Biochemist: The target is the Fe2OG dioxygenase domain of an alpha-ketoglutarate dependent kainoid synthase from Pseudo-nitzschia multiseries. Its site combines beta strands with neighboring loops and a helix.

Target sequence: TINSKKMFFTNRIYPQAEPSDEEEITHRLVPHLDTSFITLANQVPADNGFQGLFVETGDGKKVKVPGIRNSYLVFIGQSLSYLTKNYLPSALHGVDKPPSDLFEGSERSSLITFYEP

Starting minibinder: DDSDDDDEEESKILEKRAKKAAKKLEKKFGVKITVDHKNGAFVLTIKSEDGDEEEVLEAVLQLIYLILLARNQ

Structure prediction before any mutation:
Amino acid sequence: TINSKKMFFTNRIYPQAEPSDEEEITHRLVPHLDTSFITLANQVPADNGFQGLFVETGDGKKVKVPGIRNSYLVFIGQSLSYLTKNYLPSALHGVDKPPSDLFEGSERSSLITFYEP
Amino acid sequence: DDSDDDDEEESKILEKRAKKAAKKLEKKFGVKITVDHKNGAFVLTIKSEDGDEEEVLEAVLQLIYLILLARNQ
């Protein structure tokens, strides 16, 4: 019942433009763990079909998580994982850089809500 | 005593509890819940035709509560 300050909507539009001259971009969003309790992610996929969101498994493999209409992807954040002593594990996730032949039309967004109790 | 066996058994129990709780909450909230628990990645997908985020959040919170409640049995 204190949710008003704990809901953030973030609309992330990943760049389609080339990165700056002296840095190589390997991901649109590097792999990370959320510090939240729970994260809700609603993906808006790219017009050209690019699916960039992935979750890393414990053995380091990437699993693509497609954007599905009217669906929320739910991640366990570090706060909840900690409180349950890792019984509910947090999910390492990120967004891949599109391949060069899919760069045009690969803009995507995610509507992200971070819930804190 | 082998901790690898304990981790695998705990993972199977978590998945079973999550799927059981999900079936109950799918009926209660009129949503579809997919549980994916492999190799340390615990991820849920909740499909709601009306897209009401507050209802989705409530369903998620109730799902977590049911999983934790079952753990204490």

Structural biologist: All the structures and binding effects we discuss are predicted rather than measured.

Biochemist: Trial 1 makes T45→I and E49→D in the binder. Its second-strand T45 grazes target S71, Y72 and L73, and its loop residue E49 grazes target N70. What happens?

Structural biologist: Computed binding hardly moves. Both replacements make only glancing contact, and the starting design remains the current lead.

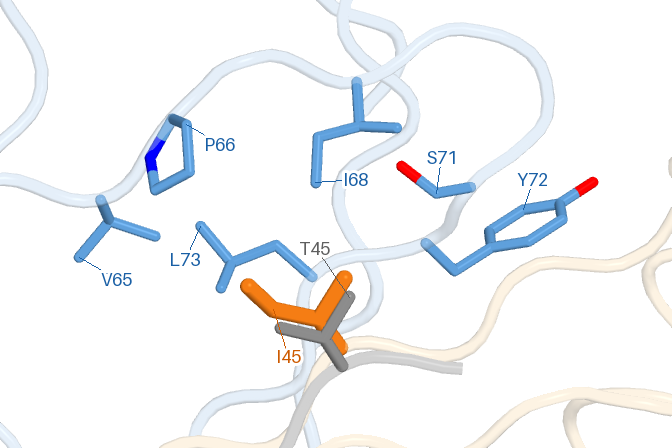
T45→I, old side chain gray and new orange, with target V65, I68 and L73 in blue. These views use one predicted model apiece and draw its polar contacts as dashes; some don't hold up in repeat predictions, and the text doesn't count them.

Biochemist: Trial 2 pairs E10→S, in the first helix against target Y87, with N39→Q, in a loop touching target T57 and G58.

Structural biologist: Predicted binding is similar, so neither stays. S10 loses contact, while Q39 keeps the backbone hydrogen bond to target G58 and adds a hydrogen bond to T57.

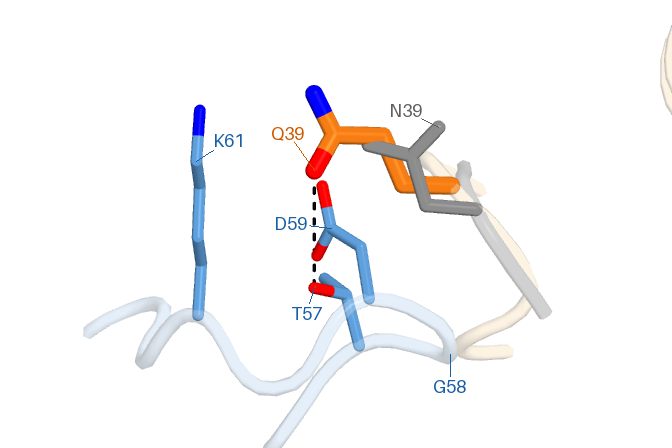
N39→Q beside target T57 and G58.

Biochemist: Trial 3 puts V56→F and L57→Y in the second helix. V56 meets target Y72, and L57 meets target L40 and Y115.

Structural biologist: Computed binding goes down sharply. F56 still touches target Y72, while Y57 trades target Y115 for M7 and T113. Two adjacent rings may be too bulky.

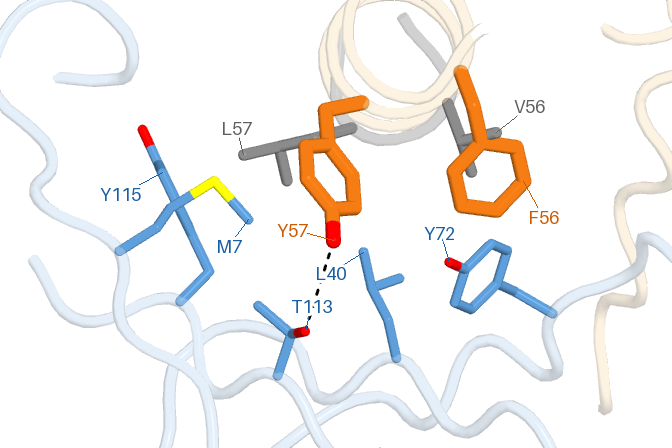
V56→F and L57→Y with target L40, Y72 and Y115.

Biochemist: Trial 4 combines V56→F with E53→Y. On that same helix, E53 touches target Y72 and hydrogen-bonds to T113.

Structural biologist: Predicted binding is much weaker, although Y53 keeps those contacts and reaches target F8. Crowding by F56 could explain both trials, but it is never tested alone.

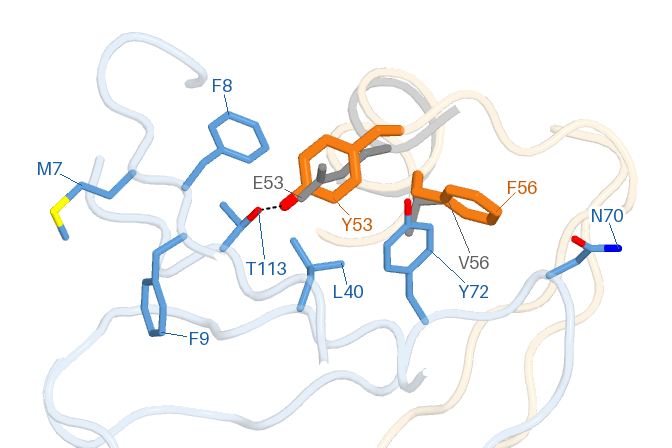
E53→Y and V56→F near target F8, Y72 and T113.

Biochemist: What about trial 5, L14→Y and N39→D? First-helix L14 rests on target Y87 and L88, and N39 bonds to target G58.

Structural biologist: The pair is predicted to weaken binding greatly. Y14 loses target L88, D39 loses the backbone bond, and binder R17 stops bonding to target Y87. Either mutation could be responsible.

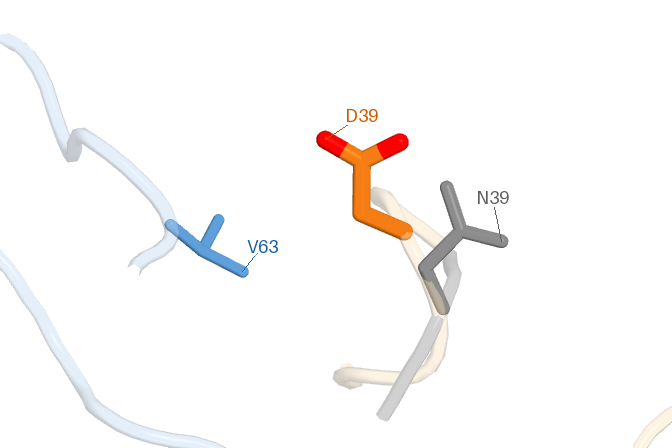
N39→D near target V63, with the old binder overlaid on the new pose.

Biochemist: Trial 6 tries F42→M and L69→I. Strand residue F42 lies against target I76 and P89; helical L69 has no stable target partner.

Structural biologist: Computed binding goes down. Neither replacement holds a contact, suggesting that the ring suits this hydrophobic patch better than flexible methionine.

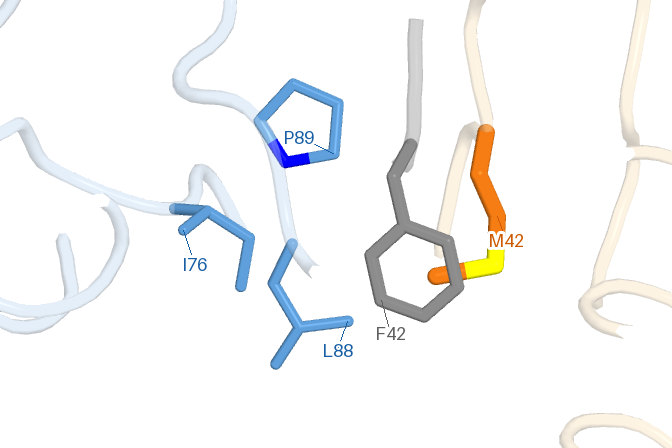
F42→M beside target I76 and P89.

Biochemist: Trial 7 revisits E53→Y, with L68→G. Second-helix L68 touches target T84 and Y87.

Structural biologist: Predicted binding is far weaker. Y53 reaches target F8 but lacks the T113 hydrogen bond, and G68 loses both contacts. Glycine may also loosen the helix.

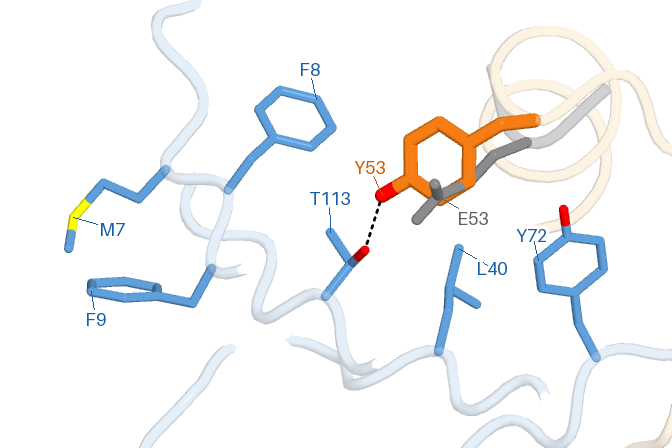
E53→Y among target F8, Y72 and T113.

Biochemist: Trial 8 makes A41→L and E49→Q. Strand residue A41 sits against target T57, while E49 skims target N70.

Structural biologist: Computed binding drops steeply. Q49 makes no lasting contact. L41 reaches target V55, but binder V43 loses that contact and F42 leaves its patch, so leucine may displace its neighbors.

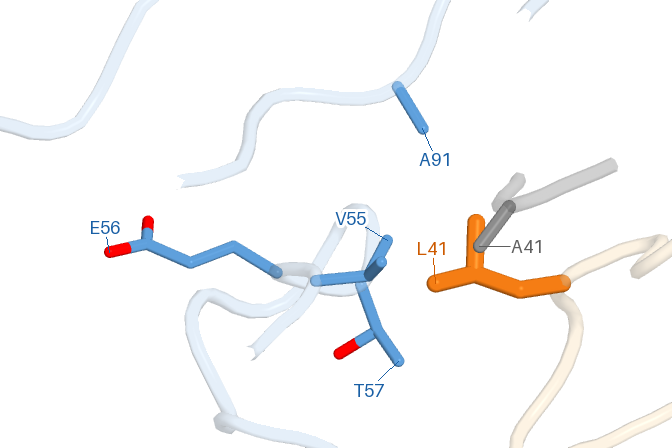
A41→L beside target V55 and T57.

Biochemist: Trial 9 brings K47→Q and V56→A. Strand residue K47 only brushes target R69, N70 and S71; V56 touches target Y72.

Structural biologist: Predicted binding is stronger, and this becomes the current lead. Q47 hydrogen-bonds to the target's R69 backbone and rests on S71, while A56 still reaches target Y72. The new bond, reduced bulk, or both may help.

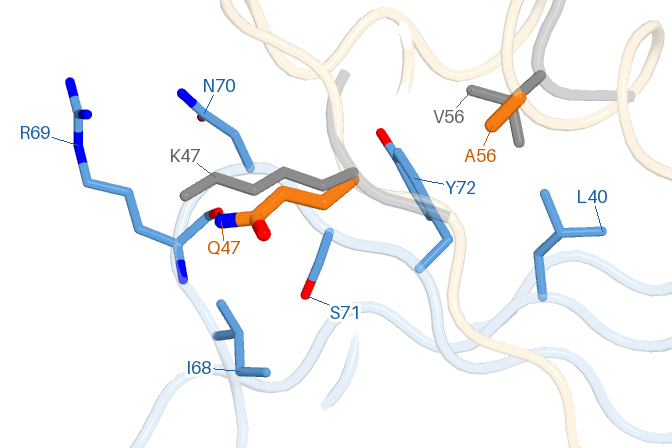
K47→Q and V56→A with target R69, S71 and Y72.

Biochemist: Trial 10 adds V43→Y and L57→F. Strand residue V43 contacts target V55 and L73; L57 now contacts target I38, L40 and Y115.

Structural biologist: Computed binding goes up, and both carry forward. Y43 additionally reaches target V65 and F75, while F57 retains target L40 and Y115. Broader hydrophobic coverage is a plausible reason, though neither mutation is isolated.

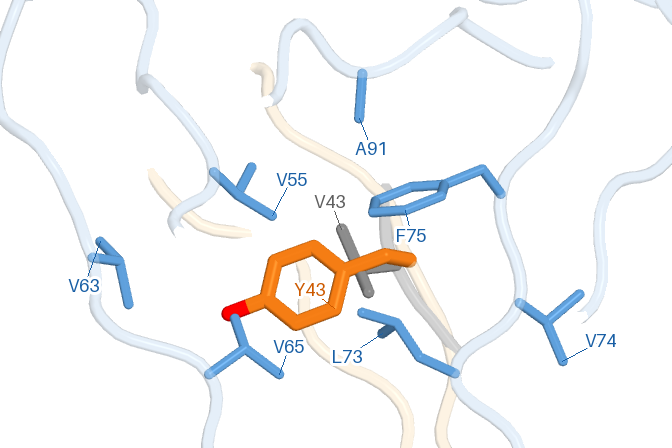
V43→Y among target V55, V65, L73 and F75.

Biochemist: Trial 11 tests N39→Q and Q47→E. N39 now hydrogen-bonds to target G58 and D59, and Q47 to target R69.

Structural biologist: Predicted binding is about level, and the current lead stands. The bonds to target D59 and R69 disappear, suggesting neither is essential.

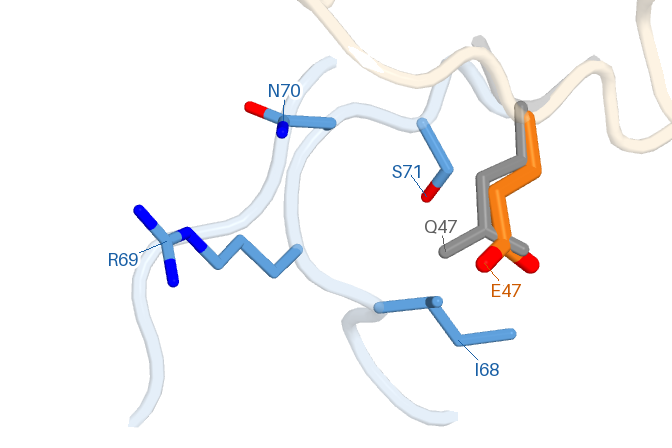
Q47→E beside target R69 and S71.

Biochemist: And trial 12, N39→Y with L44→F? Strand residue L44 meets target V74 through both backbone and side chain.

Structural biologist: Computed binding holds steady, so neither is kept. F44 preserves both interactions, and Y39 lies against target T57 and D59, still bonded to G58. Both positions seem to have room for rings.

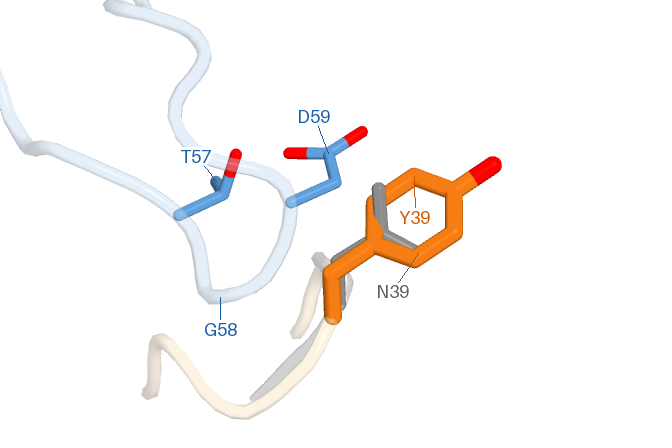
N39→Y with target T57, G58 and D59.

Biochemist: Trial 13 repeats T45→I, at that lightly touching strand position, alongside R71→H. Second-helix R71 leans on target Y87.

Structural biologist: There is little change in predicted binding, and the current lead stays. H71 keeps the contact, while I45 still only skims the surface.

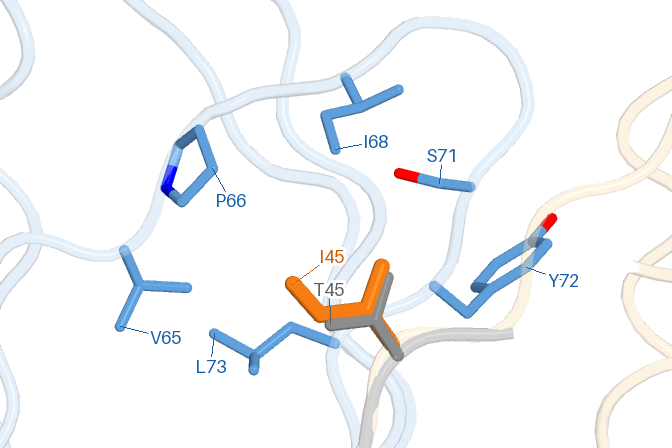
T45→I near target V65, P66 and I68.

Biochemist: Trial 14 makes D2→P and K38→D. Loop residue D2 has no regular target contact, and first-strand K38 grazes target T57.

Structural biologist: This is predicted to strengthen binding, and both join the current lead. D38 settles against target T57 and forms a salt bridge with K61. Charge reversal beside that lysine probably helps, though P2 could contribute without making contact.

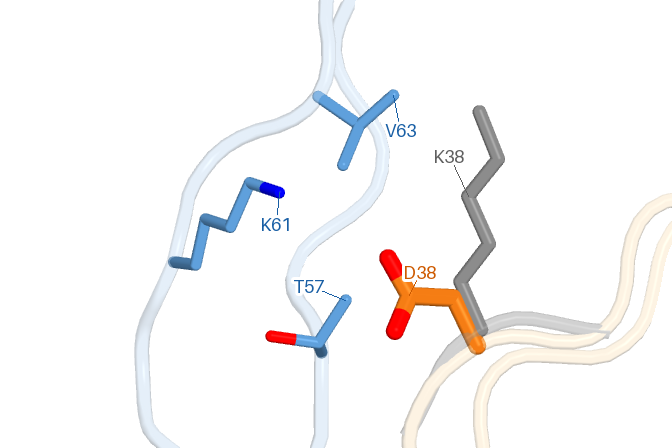
K38→D beside target T57 and K61.

Biochemist: Trial 15 tries I46→L and V60→L. Strand residue I46 and helical V60 both touch target V74, and V60 also meets target I38.

Structural biologist: Predicted binding is weaker. L46 keeps its backbone bond to target Y72 but loses V74, and L60 swaps target I38 for L40. Nearby loop hydrogen bonds vanish too, so side-chain shape seems to matter.

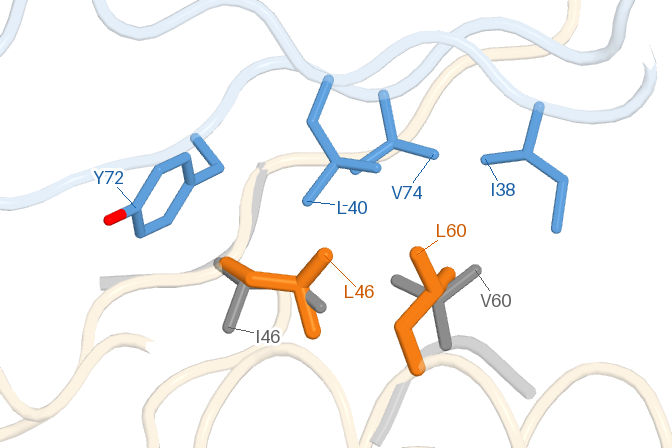
I46→L and V60→L around target I38, L40 and V74.

Biochemist: Trial 16 pairs F42→W with I67→T. F42 covers target I76 and P89, and second-helix I67 touches target Y87.

Structural biologist: Computed binding goes down a long way. W42 keeps the same partners, while T67 scarcely reaches target Y87. Lost hydrophobic contact or tryptophan's bulk may matter, but the contacts don't explain so large a drop.

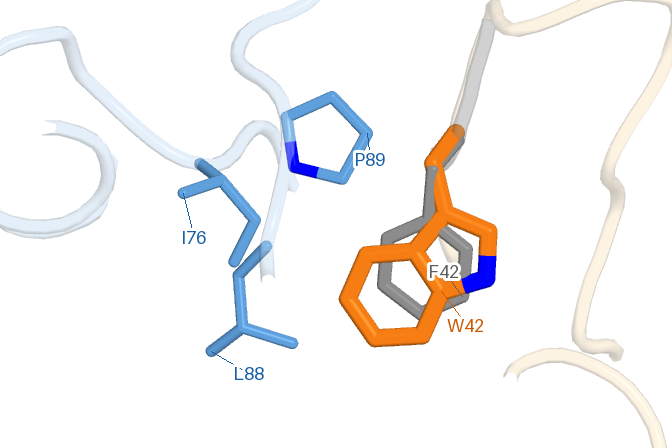
F42→W against target I76 and P89.

Biochemist: Trial 17 makes R17→V and S48→T. First-helix R17 hydrogen-bonds to target Y87, and loop residue S48 pairs with the backbone of target N70.

Structural biologist: Predicted binding is essentially unchanged, so neither is adopted. V17 loses contact while T48 adds a bond to target N70, perhaps compensating.

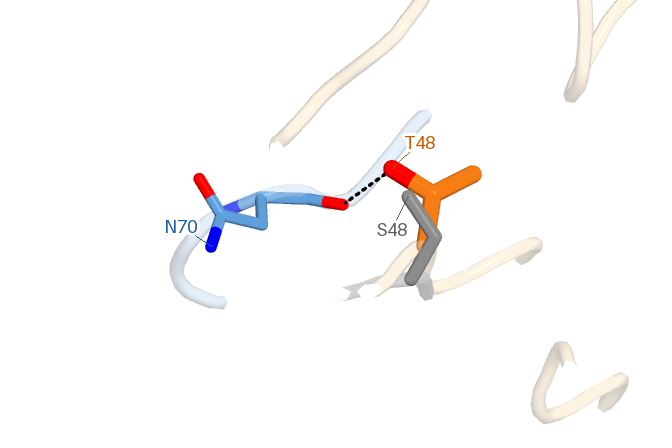
S48→T beside target N70.

Biochemist: Trial 18 combines L44→E and E49→S. L44 rests on target V74, and E49's backbone now bonds to target N70.

Structural biologist: Computed binding falls. Both backbone bonds survive, but E44 loses the side-chain contact with target V74, probably because a carboxylate suits that nonpolar surface poorly.

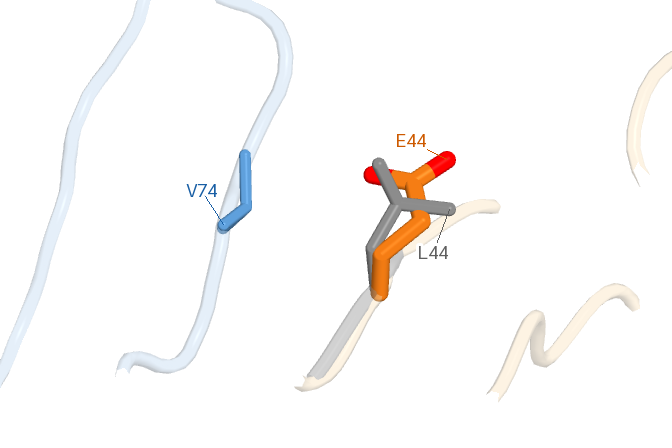
L44→E beside target V74.

Biochemist: Which design comes out best?

Structural biologist: The one from trial 14, carrying D2→P, K38→D, V43→Y, K47→Q, V56→A and L57→F. Its predicted binding is far stronger than the starting design's, with a confidently modelled interface.

Final sequence: DPSDDDDEEESKILEKRAKKAAKKLEKKFGVKITVDHDNGAFYLTIQSEDGDEEEAFEAVLQLIYLILLARNQ

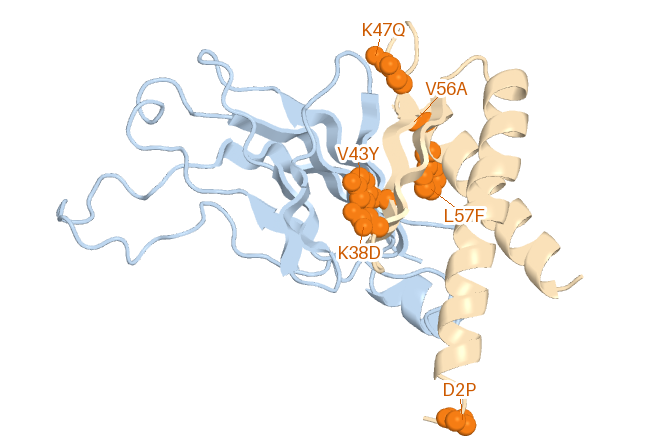
The final complex, target pale blue and binder pale orange, with mutated side chains as orange spheres.

Biochemist: So what does this target want from a binder?

Structural biologist: The predictions favor backbone pairing of binder L44, I46 and S48 with target V74, Y72 and N70, flanked by hydrophobic side chains. On the binder's strand, that means phenylalanine at 42, tyrosine at 43, a nonpolar residue at 44 and isoleucine at 46. Its helical F57, V60, I64, I67 and L68 cover the target from L40 to Y87. Favored polar partners are binder D38 for target K61, and binder E53 for target T113 and Y115.

The predictions also favor keeping binder positions 41 and 56 small, while 45 and 47 seem more tolerant. They argue against acidic residues at 39 or 44, tyrosine at 14 or 53, replacing F42, and trimming 67 or 68. Since the mutations come in pairs, each single-position preference remains an inference.